A phenylalanine lies among the loops of this site on sarcosine oxidase subunit gamma from Sphingomonadales, with lysines on the site's other side. Every structure and binding effect described here comes from computation, and none has been measured.

Target: MTDVTIEHLGRTPLHVLELWGDPKVAAKRIAKTLGHDLPKVGRAEGDLVRLSPTTWLVEGDVAALKQALGDDGALTPTGGGYERVRLSGPAWRSLLMEGALFDAESPAFGIDSVVTTPIDHIAVTLRVESENACLAYVPASHAADLLRFWQLSAGGLPQ

Starting binder: MGLPEALREKLKKARDEGEPLEELAKAFKEIVYADFDDDDDDATDAEVELQFQAFVSRFLLSN

Structure prediction before any mutation:
């Protein structure tokens, strides 16, 4: 067993939430209706992963968010544009350090931290799931290349 | 794009005017976190630095 496991979770129903106008005002209005805040820059909470100052990736059922959104923005299905990969085991941060341009071993990269950054020239969104696991949301068109990169980096040679 | 177009334009302008890396990091923090100050005033310097490191790679690659 290697010190890191690379698990291809495949595609899952995902939406992108994008807010119009003043995102701060829109986000607060939506949060009041939902009963909880939307994640801040660099954070994830529950089914919501912050992608940018105005966008979030949304996992699972969007019915409540769709009702709360009103005219403040849009919820757009990704149409299979992303695949999930889980990196787990004691060396998952070290694996990221092989290709990352940020300090994946920083304590600031803790549970529910989110970073969107290139790895092997592929833009990925990373969410720390636990002390021993990280989820990667990978553009589906590049998922095979990134998996190969990580498998080679981990010392395995996929065929 | 990972950033809204307007924010990207502001950060590109700061870079093009020859600002030092330290000043670009300061501008990044002010632009990215300004619209969410009430919600982001708990962001530590280390958390901001993490996002800046990630941004610099994306910003340079997407020039």
């Amino acid at each position: 067993m290697t010190d890191v496991t690379i698990e291809h979770l495949g595609r899952t129903p995902l939406h992108v939430l994008e807010l119009w106008g003043d995102p701060k005002v829109a986000a607060k209005r939506i949060a009041k209706t939902l009963g909880h805040d939307l994640p801040k820059v660099g954070r994830a909470e529950g089914d919501l992963v912050r992608l940018s100052p105005t966008t979030w990736l949304v996992e699972g059922d969007v019915a409540a968010l769709k009702q709360a959104l009103g005219d403040d923005g849009a919820l757009t299905p990704t149409g299979g544009g992303y695949e999930r990969v889980r990196l787990s085991g004691p060396a998952w941060r070290s694996l990221l350090m092989e290709g990352a341009l940020f300090d994946a071993e920083s304590p600031a990269f803790g549970i529910d931290s989110v970073v969107t950054t290139p790895i092997d020239h592929i833009a990925v969104t990373l969410r720390v799931e636990s002390e021993n696991a990280c989820l990667a949301y990978v553009p589906a068109s590049h998922a095979a290349d990134l998996l190969r990169f990580w498998q080679l980096s981990a010392g395995g040679l996929p065929q | 794009m990972g950033l809204p177009e307007a924010l990207r334009e502001k950060l590109k302008k700061a870079r093009d005017e020859g600002e030092p890396l330290e000043e670009l990091a300061k501008a990044f923090k002010e632009i990215v976190y300004a619209d969410f100050d009430d919600d982001d005033d708990d962001a530590t310097d280390a958390e901001v630095e993490l996002q800046f490191q990630a941004f610099v790679s994306r910003f340079l690659l997407s020039n």

That phenylalanine is the target's F102. Helix 3 of the 63-residue minibinder lies against it and the nearby strand residues V114 to P118, while helix 2 and the acidic loop after it face the target's K24, K40, V41 and P53. Each round mutates the template, the best binder so far, and is judged against it.

## Round 1: Y33D/D37L

Q: In helix 2, Y33 rests on target V41 and D37 grazes target K24. What does Y33D/D37L do?

A: The predicted effect is negative, and the template stays. No reliable pose emerges, so the reason is a guess: aspartate may be a poor neighbour for valine, or leucine for lysine.

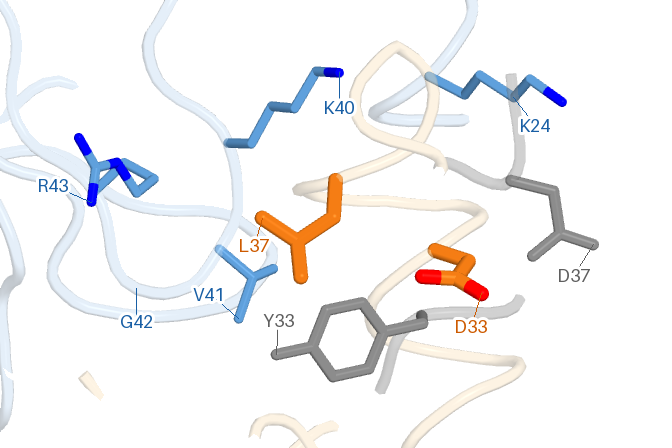
Y33D/D37L is laid onto the earlier pose near target K24 and V41, with old side chains gray, new ones orange and target residues blue. Dashes in these pictures mark polar contacts in a single prediction; the description keeps to bonds found in a majority of the models.

## Round 2: V32W/R58L

Q: V32 in helix 2 touches target V41, and R58 in helix 3 lies on target T116, T117 and P118. How does V32W/R58L fare?

A: The modelled interaction gets stronger, and this becomes the template. W32 spans target V41, S52 and P53, while L58 keeps arginine's partners. Nearby, binder D35 gains a salt bridge to target R50, and binder F36 shifts from target P23 and P53 to K40. Broader coverage and an uncharged residue on proline are both plausible gains.

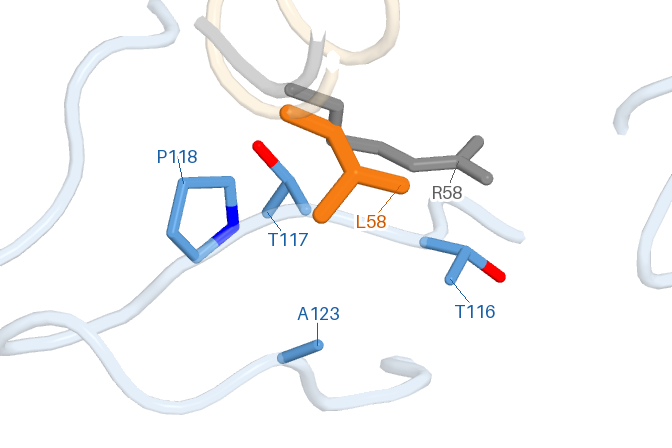
R58L is shown beside target T116, T117, P118 and A123.

## Round 3: L50I/L58A

Q: In helix 3, L50 sits among target F102, A108, F109 and V115, and L58 covers target T116 to P118. What comes of L50I/L58A?

A: Predicted binding is about the same, so the template stands. I50 retains only target A108, and A58 just brushes P118. The contacts do not explain why this loss is tolerated.

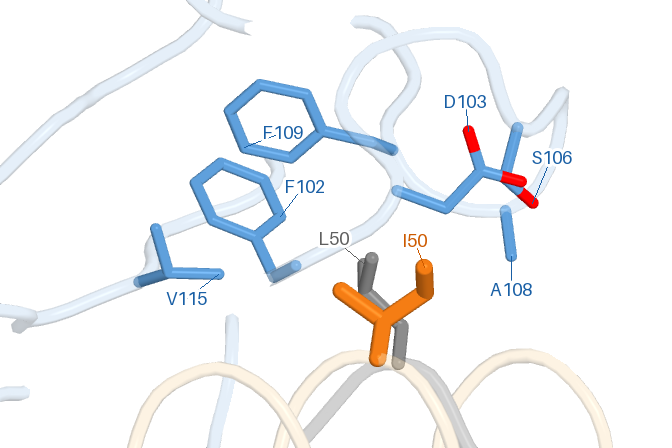
L50I is shown with target F102, A108, F109 and V115.

## Round 4: F36Q

Q: F36 in helix 2 leans on target K40. Does F36Q matter?

A: The predicted effect is neutral, and F36 stays. Q36 finds no lasting partner, while binder L58 picks up target A123. The ring apparently contributes little.

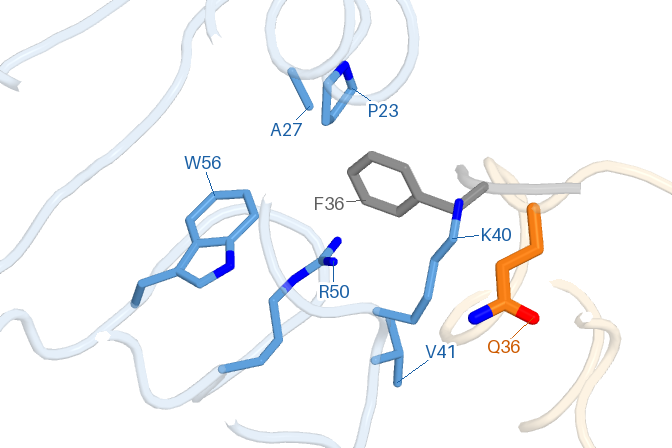
F36Q is shown near target P23, K40 and V41.

## Round 5: Q51T

Q: Q51 in helix 3 hydrogen-bonds to the backbone of target V114. What about Q51T?

A: It is expected to hurt and is dropped. T51 makes no persistent contact. Threonine can hydrogen-bond too, but is probably too short to reach that backbone.

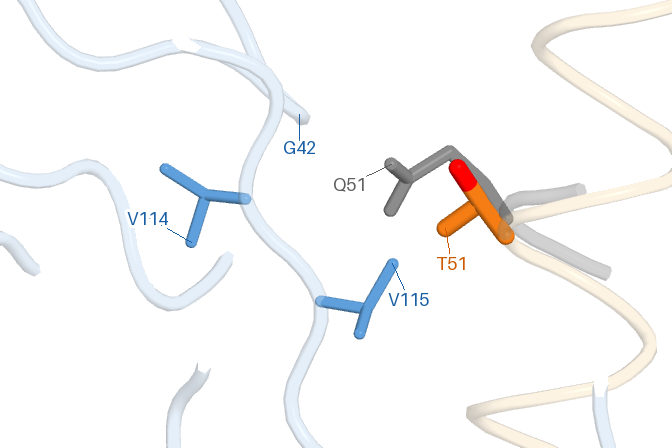
Q51T is shown beside target G42, V114 and V115.

## Round 6: L3M/D37W

Q: L3 in helix 1 touches target P53, and D37 now forms a salt bridge with target K24. Where does L3M/D37W lead?

A: Predicted binding is weaker, leaving the template in place. M3 loses the proline. W37 lies on target V41 and hydrogen-bonds to K24 through backbone, but its position loses the salt bridge. Binder Y33 leaves target V41, and binder D35 leaves target K24 and R50. Lost charge pairing or lost packing could be responsible.

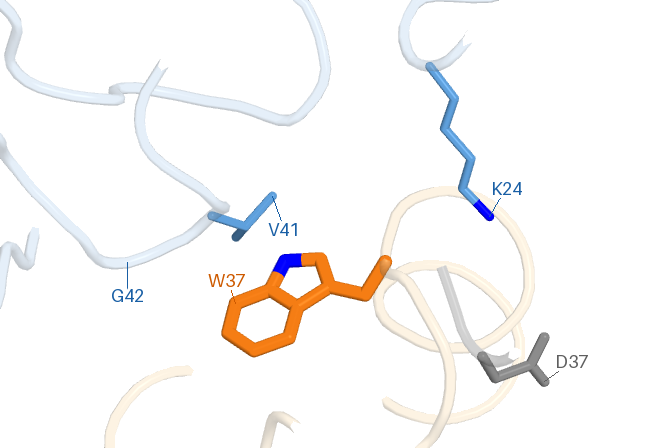
D37W is shown near target K24, V41 and G42, with the old binder laid onto the new pose.

## Round 7: Y33F/F36E

Q: Y33 contacts target V41, and F36 contacts target K40. What happens with Y33F/F36E?

A: The modelled interaction hardly changes, and neither mutation is kept. F33 still covers target V41, suggesting that tyrosine's hydroxyl is dispensable. E36 only skims target K24, and binder L61 moves from target H121 to L101.

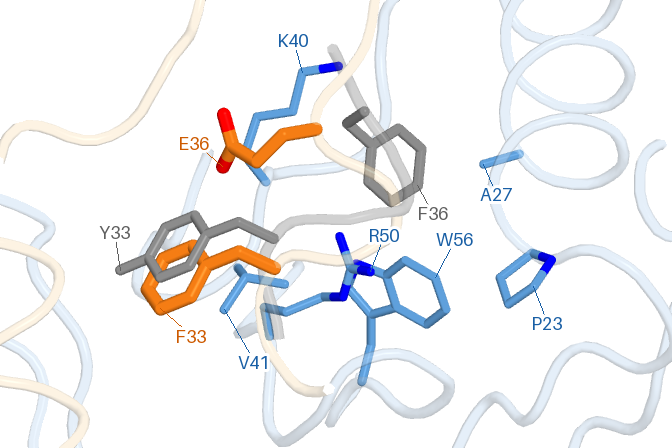
Y33F/F36E is shown around target P23, K40 and V41.

## Round 8: S57A

Q: S57 in helix 3 sits against target L101 and P118. What is the effect of S57A?

A: The predicted effect is positive, and A57 joins the template. Its partners are unchanged. Alanine probably suits these nonpolar neighbours better than a hydroxyl does, and it also favors a helix.

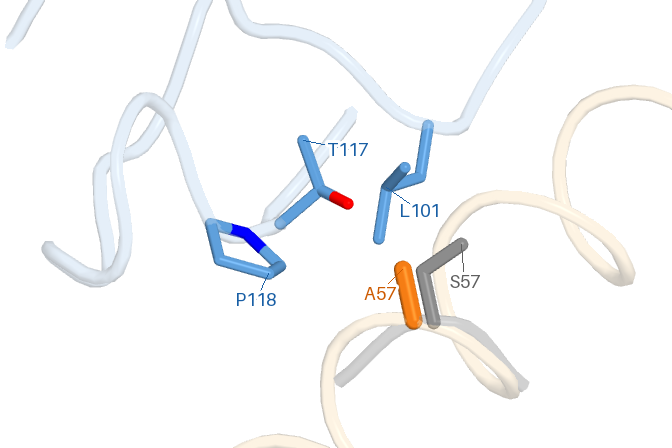
S57A is shown with target L101, T117 and P118.

## Round 9: A14M

Q: A14 in helix 1 has no regular contact with the target. What does A14M bring?

A: Predicted binding is stronger, so M14 is carried forward. It makes no regular target contact either, leaving the gain unexplained by the interface. An effect on the binder's own packing is possible.

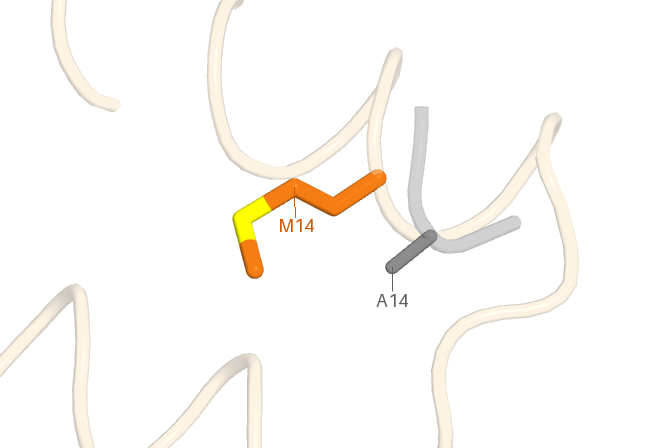
A14M is shown with no target residue close enough to draw.

## Round 10: D35S/L58M

Q: D35 in helix 2 touches target K24 but sits near the like charge of target D22, and L58 lies on target T117 and P118. How does D35S/L58M compare?

A: Predicted binding stays level, and the template holds. S35 touches target P23 and makes a backbone-to-backbone hydrogen bond with K24. M58 keeps only target P118, and binder W32 loses target V41. Relief of repulsion may offset reduced packing.

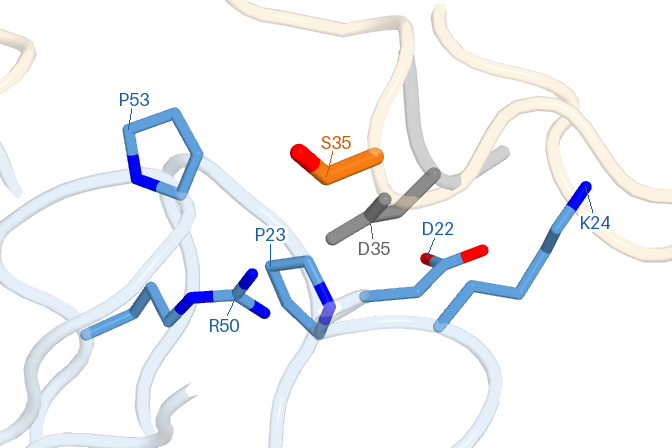
D35S is shown near target D22, P23 and K24.

## Round 11: D35K/D41N

Q: D35 lies by target D22 and K24, while D41 in the loop pairs with target K40. What follows from D35K/D41N?

A: The predicted effect is negligible, and both are set aside. Neither new residue holds on to the target. However, binder D38 forms a salt bridge with target K24, and binder D40 gains a backbone hydrogen bond to K40. The neighbouring aspartates seem able to compensate.

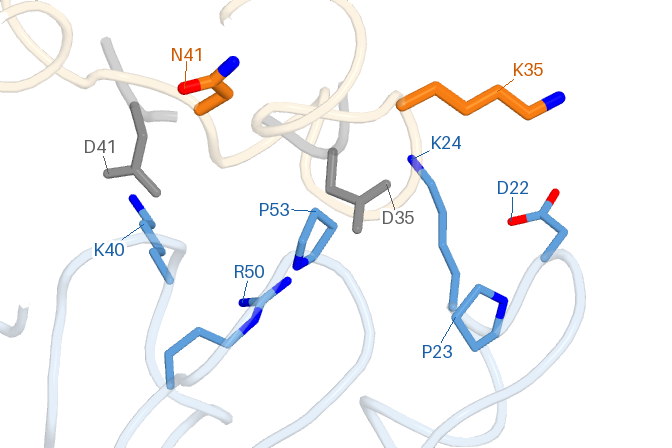
D35K/D41N is shown with target D22, K24 and K40.

## Round 12: P4K

Q: P4 in helix 1 lightly touches target S52. How does P4K turn out?

A: The modelled interaction gets weaker, and proline stays. K4 only grazes target T116. Such faint contacts explain little, though proline's rigidity may help shape the start of the helix.

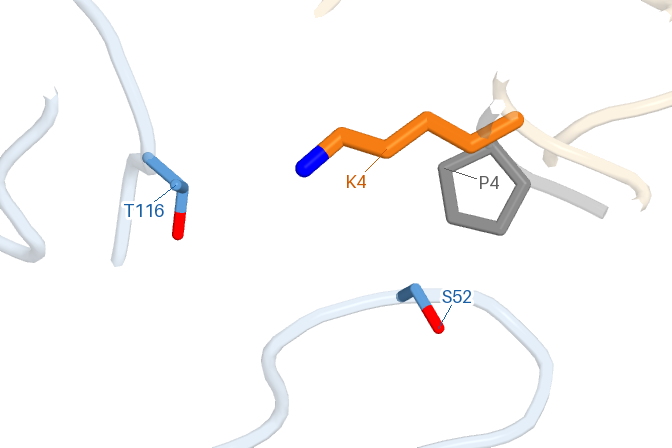
P4K is shown near target S52 and T116.

## Round 13: W32F/D37W

Q: W32 covers target V41, S52 and P53, and D37 forms salt bridges with target K24 and K28. What does W32F/D37W give?

A: Predicted binding is much weaker, and the template is retained. F32 reaches only target P53, and W37 trades the salt bridges for V41. Binder L3 also loses target P53, and binder D35 loses target K24. The smaller ring and the missing charge may both contribute.

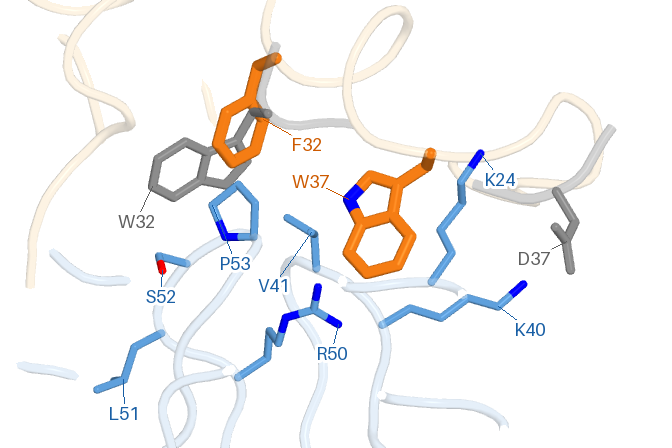
W32F/D37W is shown among target K24, V41, S52 and P53.

## Round 14: D41E/L50A

Q: D41 pairs with target K40, and L50 nestles against target F102, A108, F109 and V115. What results from D41E/L50A?

A: The pair is expected to hurt badly and is discarded. No trustworthy pose remains. D41E preserves the charge, and round 11 tolerated its removal, so suspicion falls on L50A. Alanine may be too small where isoleucine sufficed, although neither mutation is tested alone.

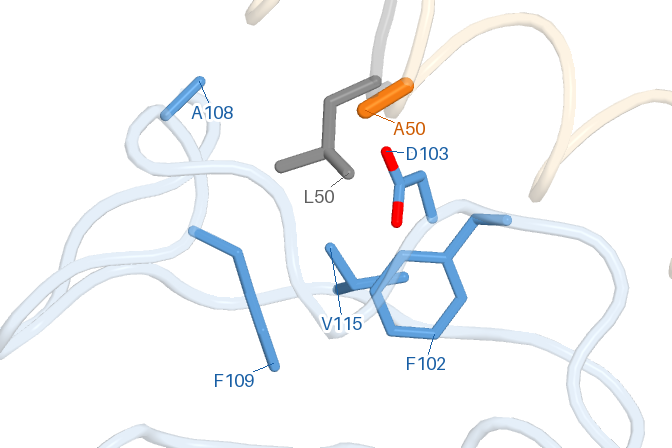
L50A is shown with target F102, A108, F109 and V115.

## Round 15: F36E/L60V

Q: F36 now rests on target K40 and V41, and L60 in helix 3 on target L101. What does F36E/L60V change?

A: The pair is expected to help and enters the template. V60 touches target P118 as well as L101. E36 only brushes target K40 and V41, while binder D38 gains a salt bridge to target K24. F36E brought no gain alongside Y33F, which hints at valine's fit, but the credit cannot be separated.

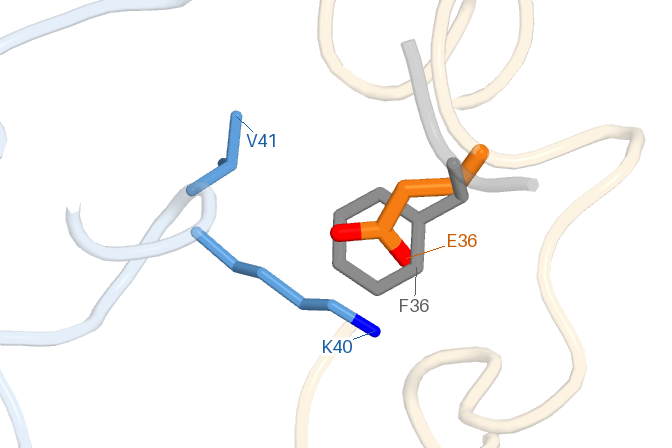
F36E is shown beside target K40 and V41.

## Round 16: D35E

Q: D35 still touches target K24, close to target D22. What about the longer acid of D35E?

A: The modelled interaction is essentially unchanged, so D35 remains. E35 keeps target K24 and forms a salt bridge with R50, but binder D38 loses its bridge to K24. The gain and loss may cancel.

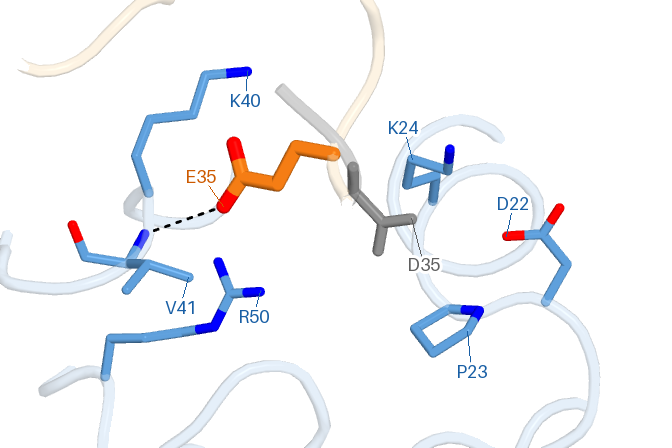
D35E is shown near target D22, K24 and R50.

## What the target wants

The best design overall comes from round 15 and carries A14M/V32W/F36E/S57A/R58L/L60V. Its predicted binding is much stronger than the starting binder's, and its interface is modelled with confidence.

Final binder: MGLPEALREKLKKMRDEGEPLEELAKAFKEIWYADEDDDDDDATDAEVELQFQAFVALFVLSN

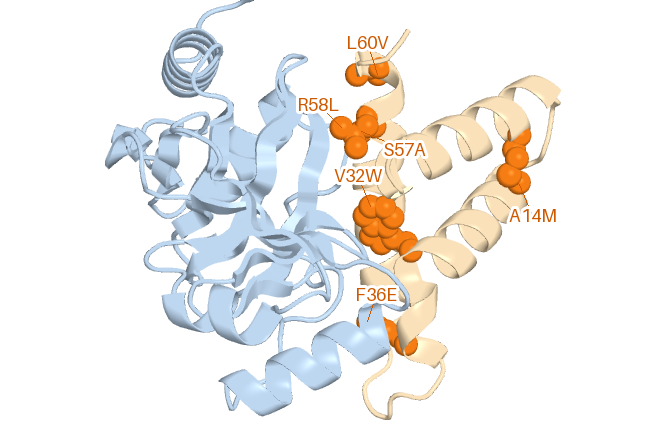
The whole final complex is shown with the target pale blue, the binder pale orange and side chains that differ from the start as orange spheres.

On binder helix 3, the predictions favor a sizeable hydrophobic residue at 50, against target F102 and F109, and a glutamine at 51 that reaches the backbone of target V114. Binder Q53 and A54, never varied, add hydrogen bonds to target D103 and T117. Around target L101 and P118, the preferred surface is nonpolar: binder A57, L58, V60 and L61, with latitude in size at 58.

On helix 2, they favor tryptophan at 32 across target V41, S52 and P53, an aromatic ring at 33, and acids at 37 and 38 near target K24. Binder positions 35 and 36 are permissive. In helix 1, they favor keeping L3 and P4, along with M14, whose benefit is unexplained.

The clearest things to avoid are threonine at 51 and lysine at 4. Bulky hydrophobes at 37, aspartate at 33, a smaller ring at 32 and alanine at 50 also accompany weaker predicted binding, though each appears only with a second mutation.